The target is a DUF4265 domain-containing protein from Kribbella, and the sequence here may cover just one domain.

Target sequence: MPTIIILSPDADGFELAKDRFEESIVDGFGAQAASLVPRAGDESPVDVAARIDRPGEPAFQIFHFRTGDSISTDGTDEQAVEVMLWARSILPDDPGGRIWAVDEAYNGHVELRTGMTKDDIEASRVDHAVDPPELLQTPRECTR

Its binding site combines hydrophobic side chains on strands with loops that carry several acidic residues. The binder is a helical minibinder of 79 residues.

Starting binder sequence: MSEYERRFEESINDPQGLLELLIAAFDALTKNYVDSQEARELSVLIVSIVREAPKQGKLDLDAGRKAMRAFFAVLRANQ

Here is the predicted structure of the unmutated complex.
Amino acid sequence: MPTIIILSPDADGFELAKDRFEESIVDGFGAQAASLVPRAGDESPVDVAARIDRPGEPAFQIFHFRTGDSISTDGTDEQAVEVMLWARSILPDDPGGRIWAVDEAYNGHVELRTGMTKDDIEASRVDHAVDPPELLQTPRECTR
Amino acid sequence: MSEYERRFEESINDPQGLLELLIAAFDALTKNYVDSQEARELSVLIVSIVREAPKQGKLDLDAGRKAMRAFFAVLRANQ
């Protein structure tokens, strides 16, 4: 299952405290379906995982990063779209910068805006091979 | 890998060198078919560390060093 990461290419665009994440999981997915599992005391960048287990679909997870500037999910394509819409809905309407959903290889992104539909997300993907983002580029000198 | 380790030893107290090395590690993580959750999580952490540096006017050397040590662990685990 591919991983989708929600973050900002801009320094001020994404901030989500652990407690706010936990509340939003319960509000968005329901206390019956959602279990919050802390990642105790290790060097993992993730401090809490939410496990979503609903009838008729595979269970999946949503991860909160300890830095408070990103979350990720390991769901199916359909579940990941739901997480993108949910995540954008809990962030400020006017964030300090852009909010992106990127794939695990950073090959593309979707810029998340309030009021997007599932169709909007599918239509909005930017392919980084065609339009490489400045913040994800290094100077050309990558050796293999 | 010894090349990354050599660069890390040379850059341990060098914020610019460590920043460059973090960017190189990110590139390696995202291009080598990262199948492990640890590698995916690390790529996100590196992005956070690199983008925070301009806001603070300096690289957080402790965070950068820890991220590089985690990178070496990922490389060893995925040989």

At the start, binder helix 3 lies across target I5 and F65 and reaches R39, D69 and D12, while helix 2 rests on target Y106 and L136. Every structure, gain, loss and tie described here is a computational estimate rather than a measurement. Each step mutates the incumbent, the best design so far.

## Step 1: L19A and R40M

Binder L19, in helix 2, has no steady target contact, while R40, in helix 3, hydrogen-bonds to target T3 and salt-bridges to E104. Is a variant with L19A and R40M at least as good as the start?

Yes, it is predicted to surpass it by far and becomes the incumbent. M40 packs against target T3 and I5, and A19 grazes T143. Binder I23 and V34 gain contacts, though K55 loses a hydrogen bond. Methionine may suit the hydrophobic strand surface, but neither mutation is tested alone.

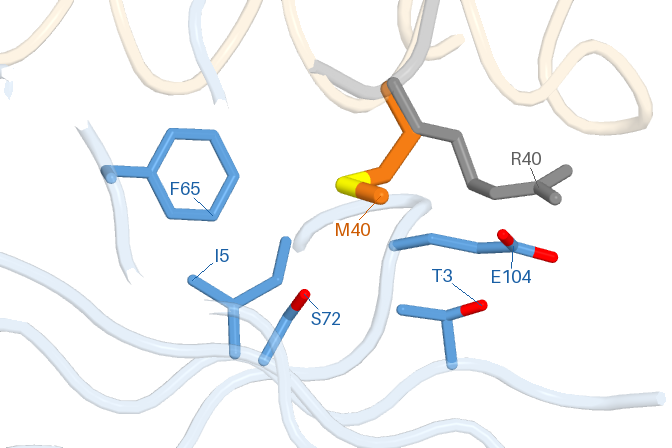
R40M, with the old side chain in gray, the new in orange, and target T3, I5, F65, S72 and E104 in blue. Each close-up shows one of several predicted models, with close polar atoms joined by dashes; only those that persist from model to model count as bonds in the text.

## Step 2: E20Q and L59H

Binder E20, in helix 2, brushes target T138, and loop residue L59 has no lasting contact. Do E20Q and L59H together hurt or help?

They hurt predicted binding badly. The variant cannot be placed reliably on the target, and such sparse contacts do not explain why.

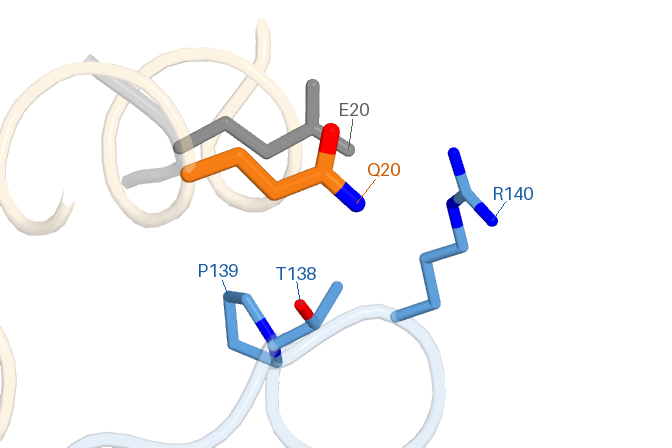
E20Q overlaid on the earlier pose, near target T138, P139 and R140.

## Step 3: R51K

In the incumbent, R51 of helix 3 hydrogen-bonds to the backbone of target S8, touches A11 and salt-bridges to D69. Say we introduce R51K: gain, loss or no real change?

A predicted gain, which is carried forward. Lysine keeps the same interactions, so the contacts do not account for the improvement. Its smaller charged tip may fit better between these loops.

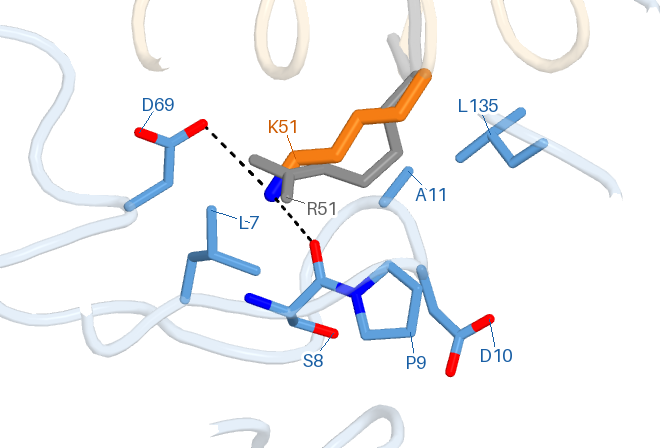
R51K among target S8, D10, A11 and D69.

## Step 4: P54E

Binder P54, in helix 3, rests against target C142. What does P54E do to affinity?

Predicted affinity holds steady, and the incumbent stays. E54 only skims target A11 and P139. Elsewhere, binder L45 gains target P45, V47 loses target Y106, and E52 no longer crowds target D12. These changes may cancel out.

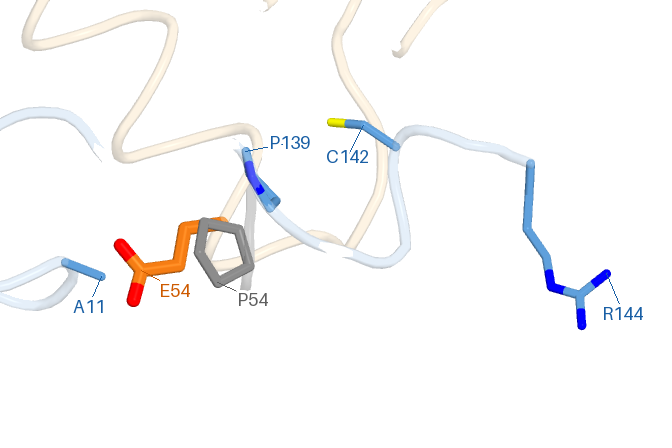
P54E beside target A11, P139, C142 and R144.

## Step 5: F26A and E41F

Binder F26, in helix 2, lies against target Y106 and L136. Binder E41, in helix 3, pairs with target R39 and contacts P45, V46 and F65. What would you anticipate from F26A with E41F?

A steep predicted decline, with no dependable bound arrangement. Losing either the aromatic packing or the salt bridge could be responsible.

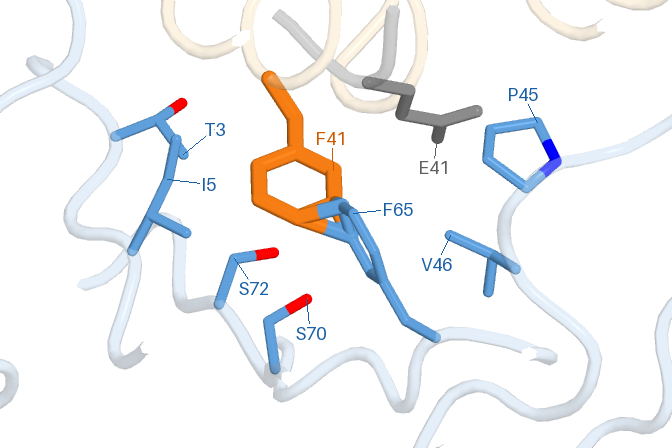
E41F with target I5, P45, V46 and F65.

## Step 6: E20K and K51Q

Binder E20 now lightly touches target R140, while K51 engages target S8, A11 and D69. Does a variant with E20K and K51Q at least match the incumbent?

No, it is predicted to fall far short, and its placement is uncertain. It may put a positive charge near target R140 while taking one away from D69, and either could be costly.

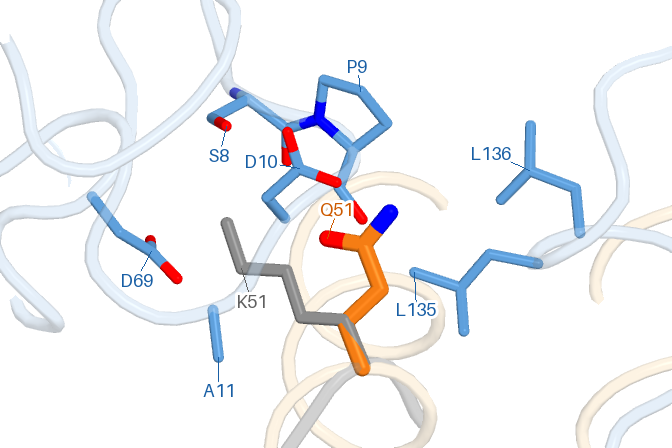
K51Q overlaid on the earlier pose, near target S8, A11 and D69.

## Step 7: K51Q

Binder K51 links the backbone of target S8 with the side chain of D69. Does K51Q alone help or hurt?

It hurts predicted binding severely, leaving no trustworthy pose even with E20 intact. Glutamine can donate hydrogen bonds but cannot form a salt bridge, which suggests that this position needs a positive charge.

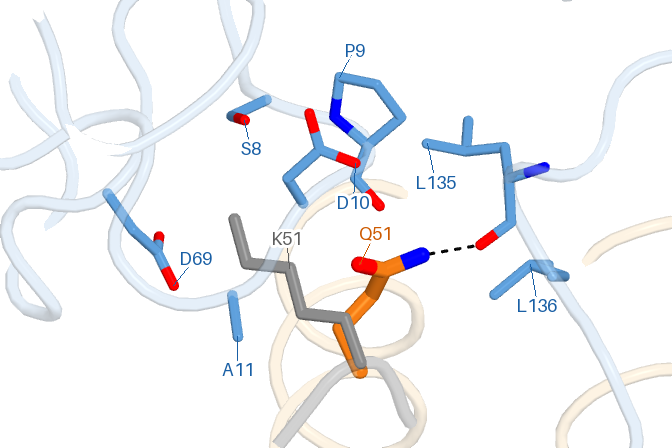
K51Q among target S8, D10, A11 and D69.

## Step 8: E20V

Binder E20 makes only glancing contact with target R140. What does E20V do to affinity?

It lowers predicted affinity sharply, and no convincing complex emerges. So light a contact hardly explains this. Glutamate might offer longer-range attraction to R140, which glutamine, lysine and valine would all forfeit.

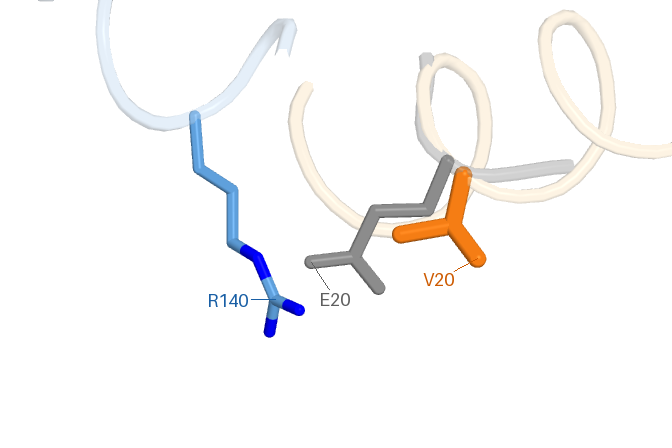
E20V overlaid on the earlier pose, beside target R140.

## Step 9: E20K and E41L

Binder E20 sits near target R140, and E41 pairs with target R39 while lying against P45, V46 and F65. What outcome would you expect from E20K with E41L?

A large decline in computed binding, with the binder's position unresolved. Each mutation removes an acid near a target arginine, a plausible cost that cannot be divided between them.

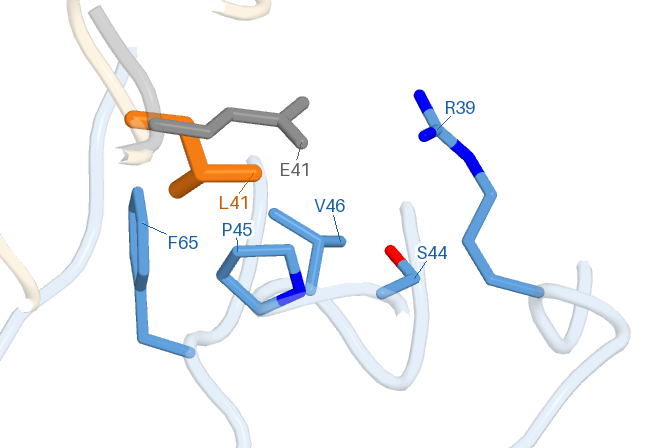
E41L overlaid on the earlier pose, near target R39, P45, V46 and F65.

## Step 10: Q16D

Binder Q16, in helix 2, has no consistent target contact. You need a binder at least as good as the incumbent. Does Q16D clear that bar?

No, the prediction puts it far below, without a reliable pose. The contacts offer no explanation, though added negative charge or aspartate's poor fit in helices might contribute.

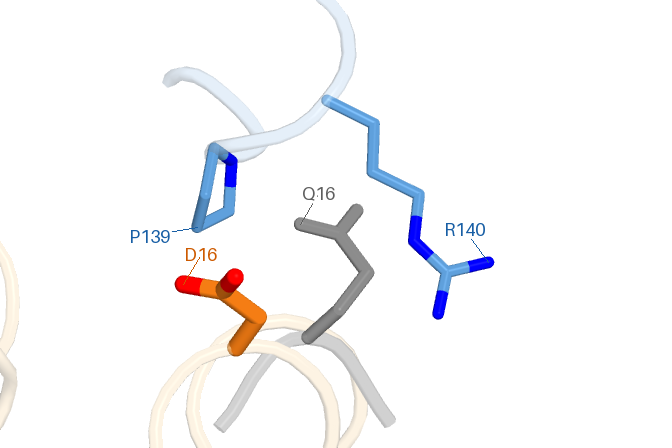
Q16D near target P139 and R140.

## Step 11: Q16E and F26M

Binder Q16 has no regular partner, whereas F26 leans on target Y106 and L136. Do Q16E and F26M hurt or help?

They hurt greatly in the prediction, and the binder shifts. E16 reaches target P139, but M26 keeps only Y106. Binder V34 also loses target A105, and K51 loses A11. The aromatic ring may help seat helix 2, although Q16E could share the blame.

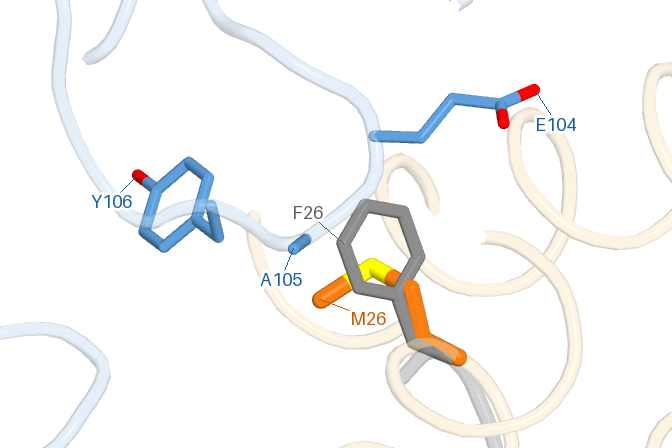
F26M with the old binder overlaid on the new pose, near target E104, A105 and Y106.

## Step 12: S43G and P54D

In binder helix 3, S43 hydrogen-bonds to target Y106 and P54 touches target C142. Say we build in S43G and P54D: gain, loss or no real change?

A heavy predicted loss, with no credible docking. Glycine removes the bonding hydroxyl and may loosen the helix, while aspartate may disturb the packing. Their effects are not separated.

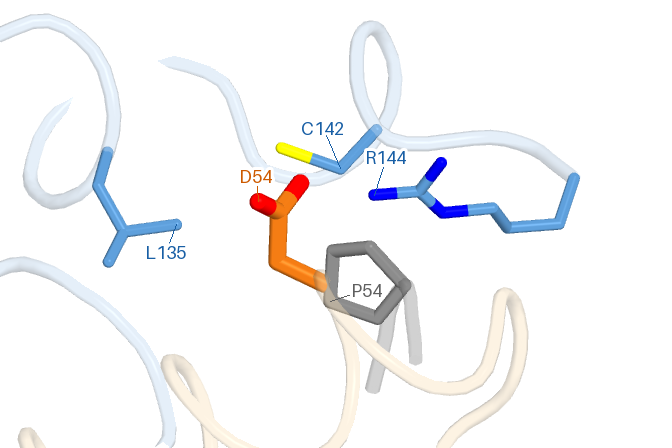
P54D overlaid on the earlier pose, near target L135, C142 and R144.

## Step 13: K51S and K55W

Binder K51 and K55, both in helix 3, salt-bridge to target D69 and D12 respectively. What do K51S and K55W do to affinity?

They lower modelled affinity drastically, and the binding mode is unclear. Removing both positive charges probably leaves these acidic loops poorly matched.

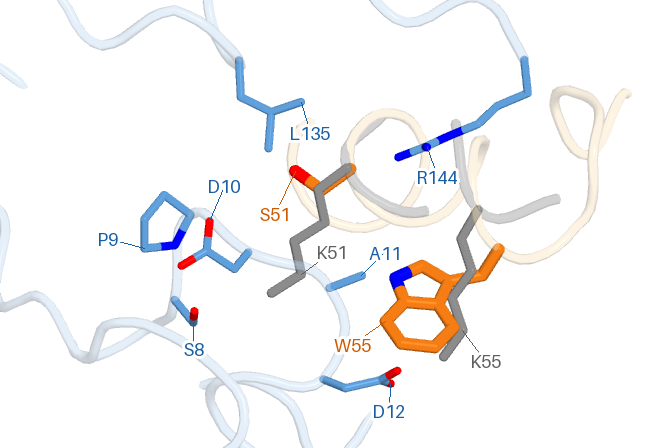
K51S and K55W overlaid on the earlier pose, near target S8, D10, A11 and D12.

## Step 14: I23F and K51T

Binder I23, in helix 2, nestles against target L136 and P139, while K51 holds target S8, A11 and D69. What would you anticipate from I23F with K51T?

A major predicted decline, with no well-defined complex. Losing the charge at position 51 could suffice, so this says little about whether phenylalanine fits at 23.

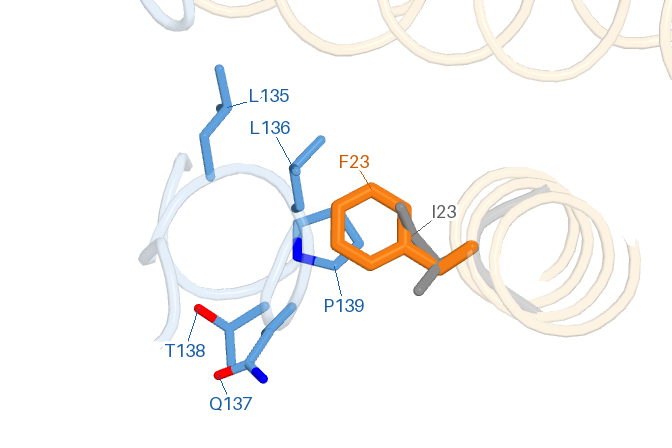
I23F overlaid on the earlier pose, beside target L135, L136 and P139.

## Step 15: A70L

Binder A70, in helix 4, makes no sustained contact with the target. Does A70L measure up to the incumbent?

Yes, it is predicted to surpass it and takes its place. L70 reaches target P45, as binder L45 now does, and S43 gains packing against target Y106. The longer side chain probably extends the hydrophobic cover over P45.

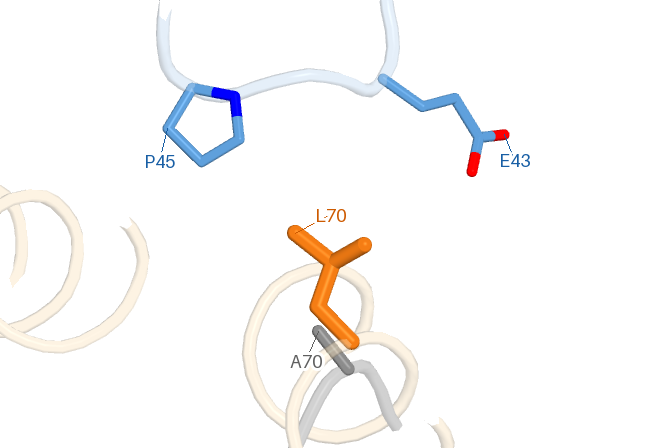
A70L beside target E43 and P45.

## Step 16: S48K

Binder S48, in helix 3, hydrogen-bonds to target D69. Is the S48K variant at least as good as the incumbent?

No, its predicted binding is far weaker. K48 salt-bridges to target D69 and hydrogen-bonds to S70, but binder K51 loses its own bridge to D69, and V47 and V50 lose target L136. The new lysine seems to displace more valuable interactions.

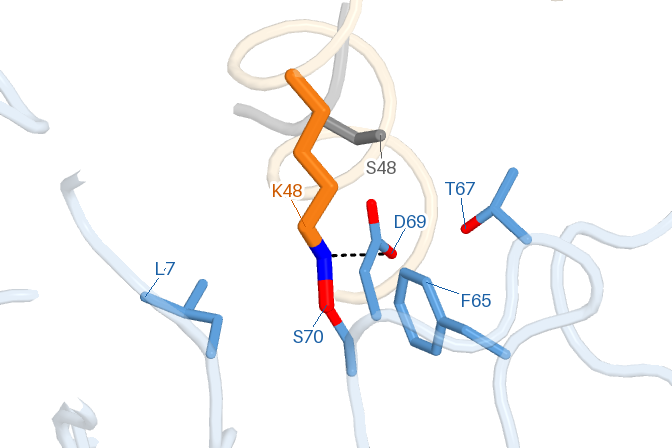
S48K among target L7, F65, T67, D69 and S70.

## Step 17: E41K

Binder E41 forms a salt bridge with target R39 and contacts P45, V46 and F65. Does E41K help or hurt?

It hurts expected binding badly, and no pose can be trusted. Charge reversal likely turns attraction to R39 into repulsion, and the other variants lacking this glutamate also fare poorly.

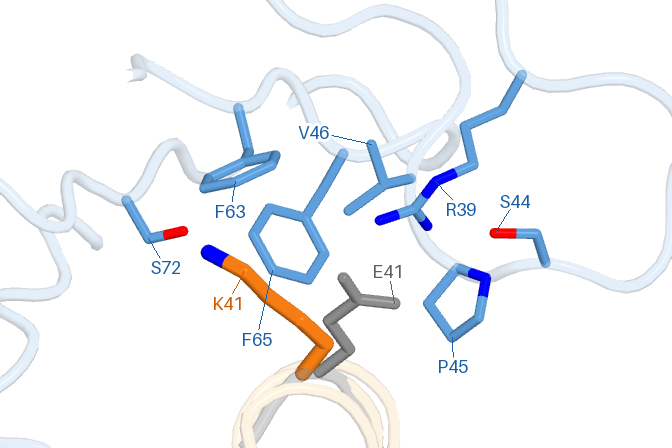
E41K overlaid on the earlier pose, near target R39, P45, V46 and F65.

## Step 18: D35G and E52K

Binder loop residue D35 sits close to target E104. Binder E52, in helix 3, touches target A11 and lies near D12. Say we engineer in D35G and E52K: gain, loss or no real change?

A predicted gain, and both mutations are kept. The G35 backbone hydrogen-bonds to target E104, and K52 salt-bridges to D69 without displacing K51. Binder M40 gains target F65, and K51 gains D10. Relief of repulsion between acids is a likely reason, though neither mutation can be credited alone.

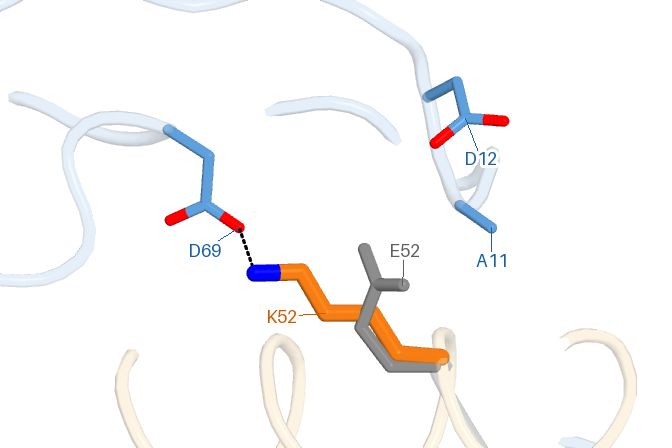
E52K with target A11, D12 and D69.

## Step 19: L45F

Binder L45, in helix 3, sits against target P45. What does L45F do to affinity?

Nothing meaningful in the prediction, so the incumbent stays. F45 keeps target P45 and adds T67, which binder S48 also reaches, but binder K66 comes close to target R66. That repulsion may offset the extra packing.

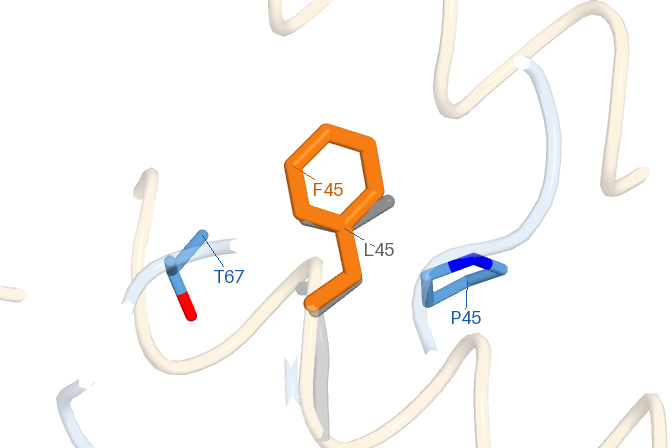
L45F beside target P45 and T67.

## What the target wants

The best design overall comes from step 18. It carries L19A, D35G, R40M, R51K, E52K and A70L, and is predicted to bind far better than the start.

Final binder sequence: MSEYERRFEESINDPQGLAELLIAAFDALTKNYVGSQEAMELSVLIVSIVKKAPKQGKLDLDAGRKAMRLFFAVLRANQ

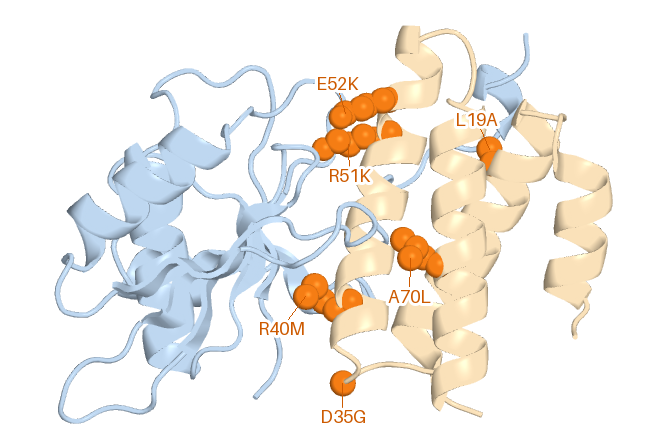
The final complex, with the target in pale blue, the binder in pale orange and side chains that differ from the start as orange spheres.

The predictions favor a helix 3 whose charges complement the target's. The clearest preferences are glutamate at binder position 41, facing target R39, and a positive residue at 51, facing target D69, where lysine outperforms arginine. Binder K52 and K55 add bridges to target D69 and D12, while serine at 48 leaves the K51 bridge intact.

They also favor broad nonpolar packing. Binder M40 and V44 cover target I5 and F65, while binder I23, F26, V47 and V50 gather around target Y106 and L136. Leucine at 70 reaches target P45, as does either leucine or phenylalanine at binder position 45.

The predictions argue against removing the charges at binder positions 41 and 51, adding a competing lysine at 48 and, less certainly, placing acids beside target D12 and E104. They also favor keeping binder Q16 and E20, where single mutations are very costly despite little visible contact.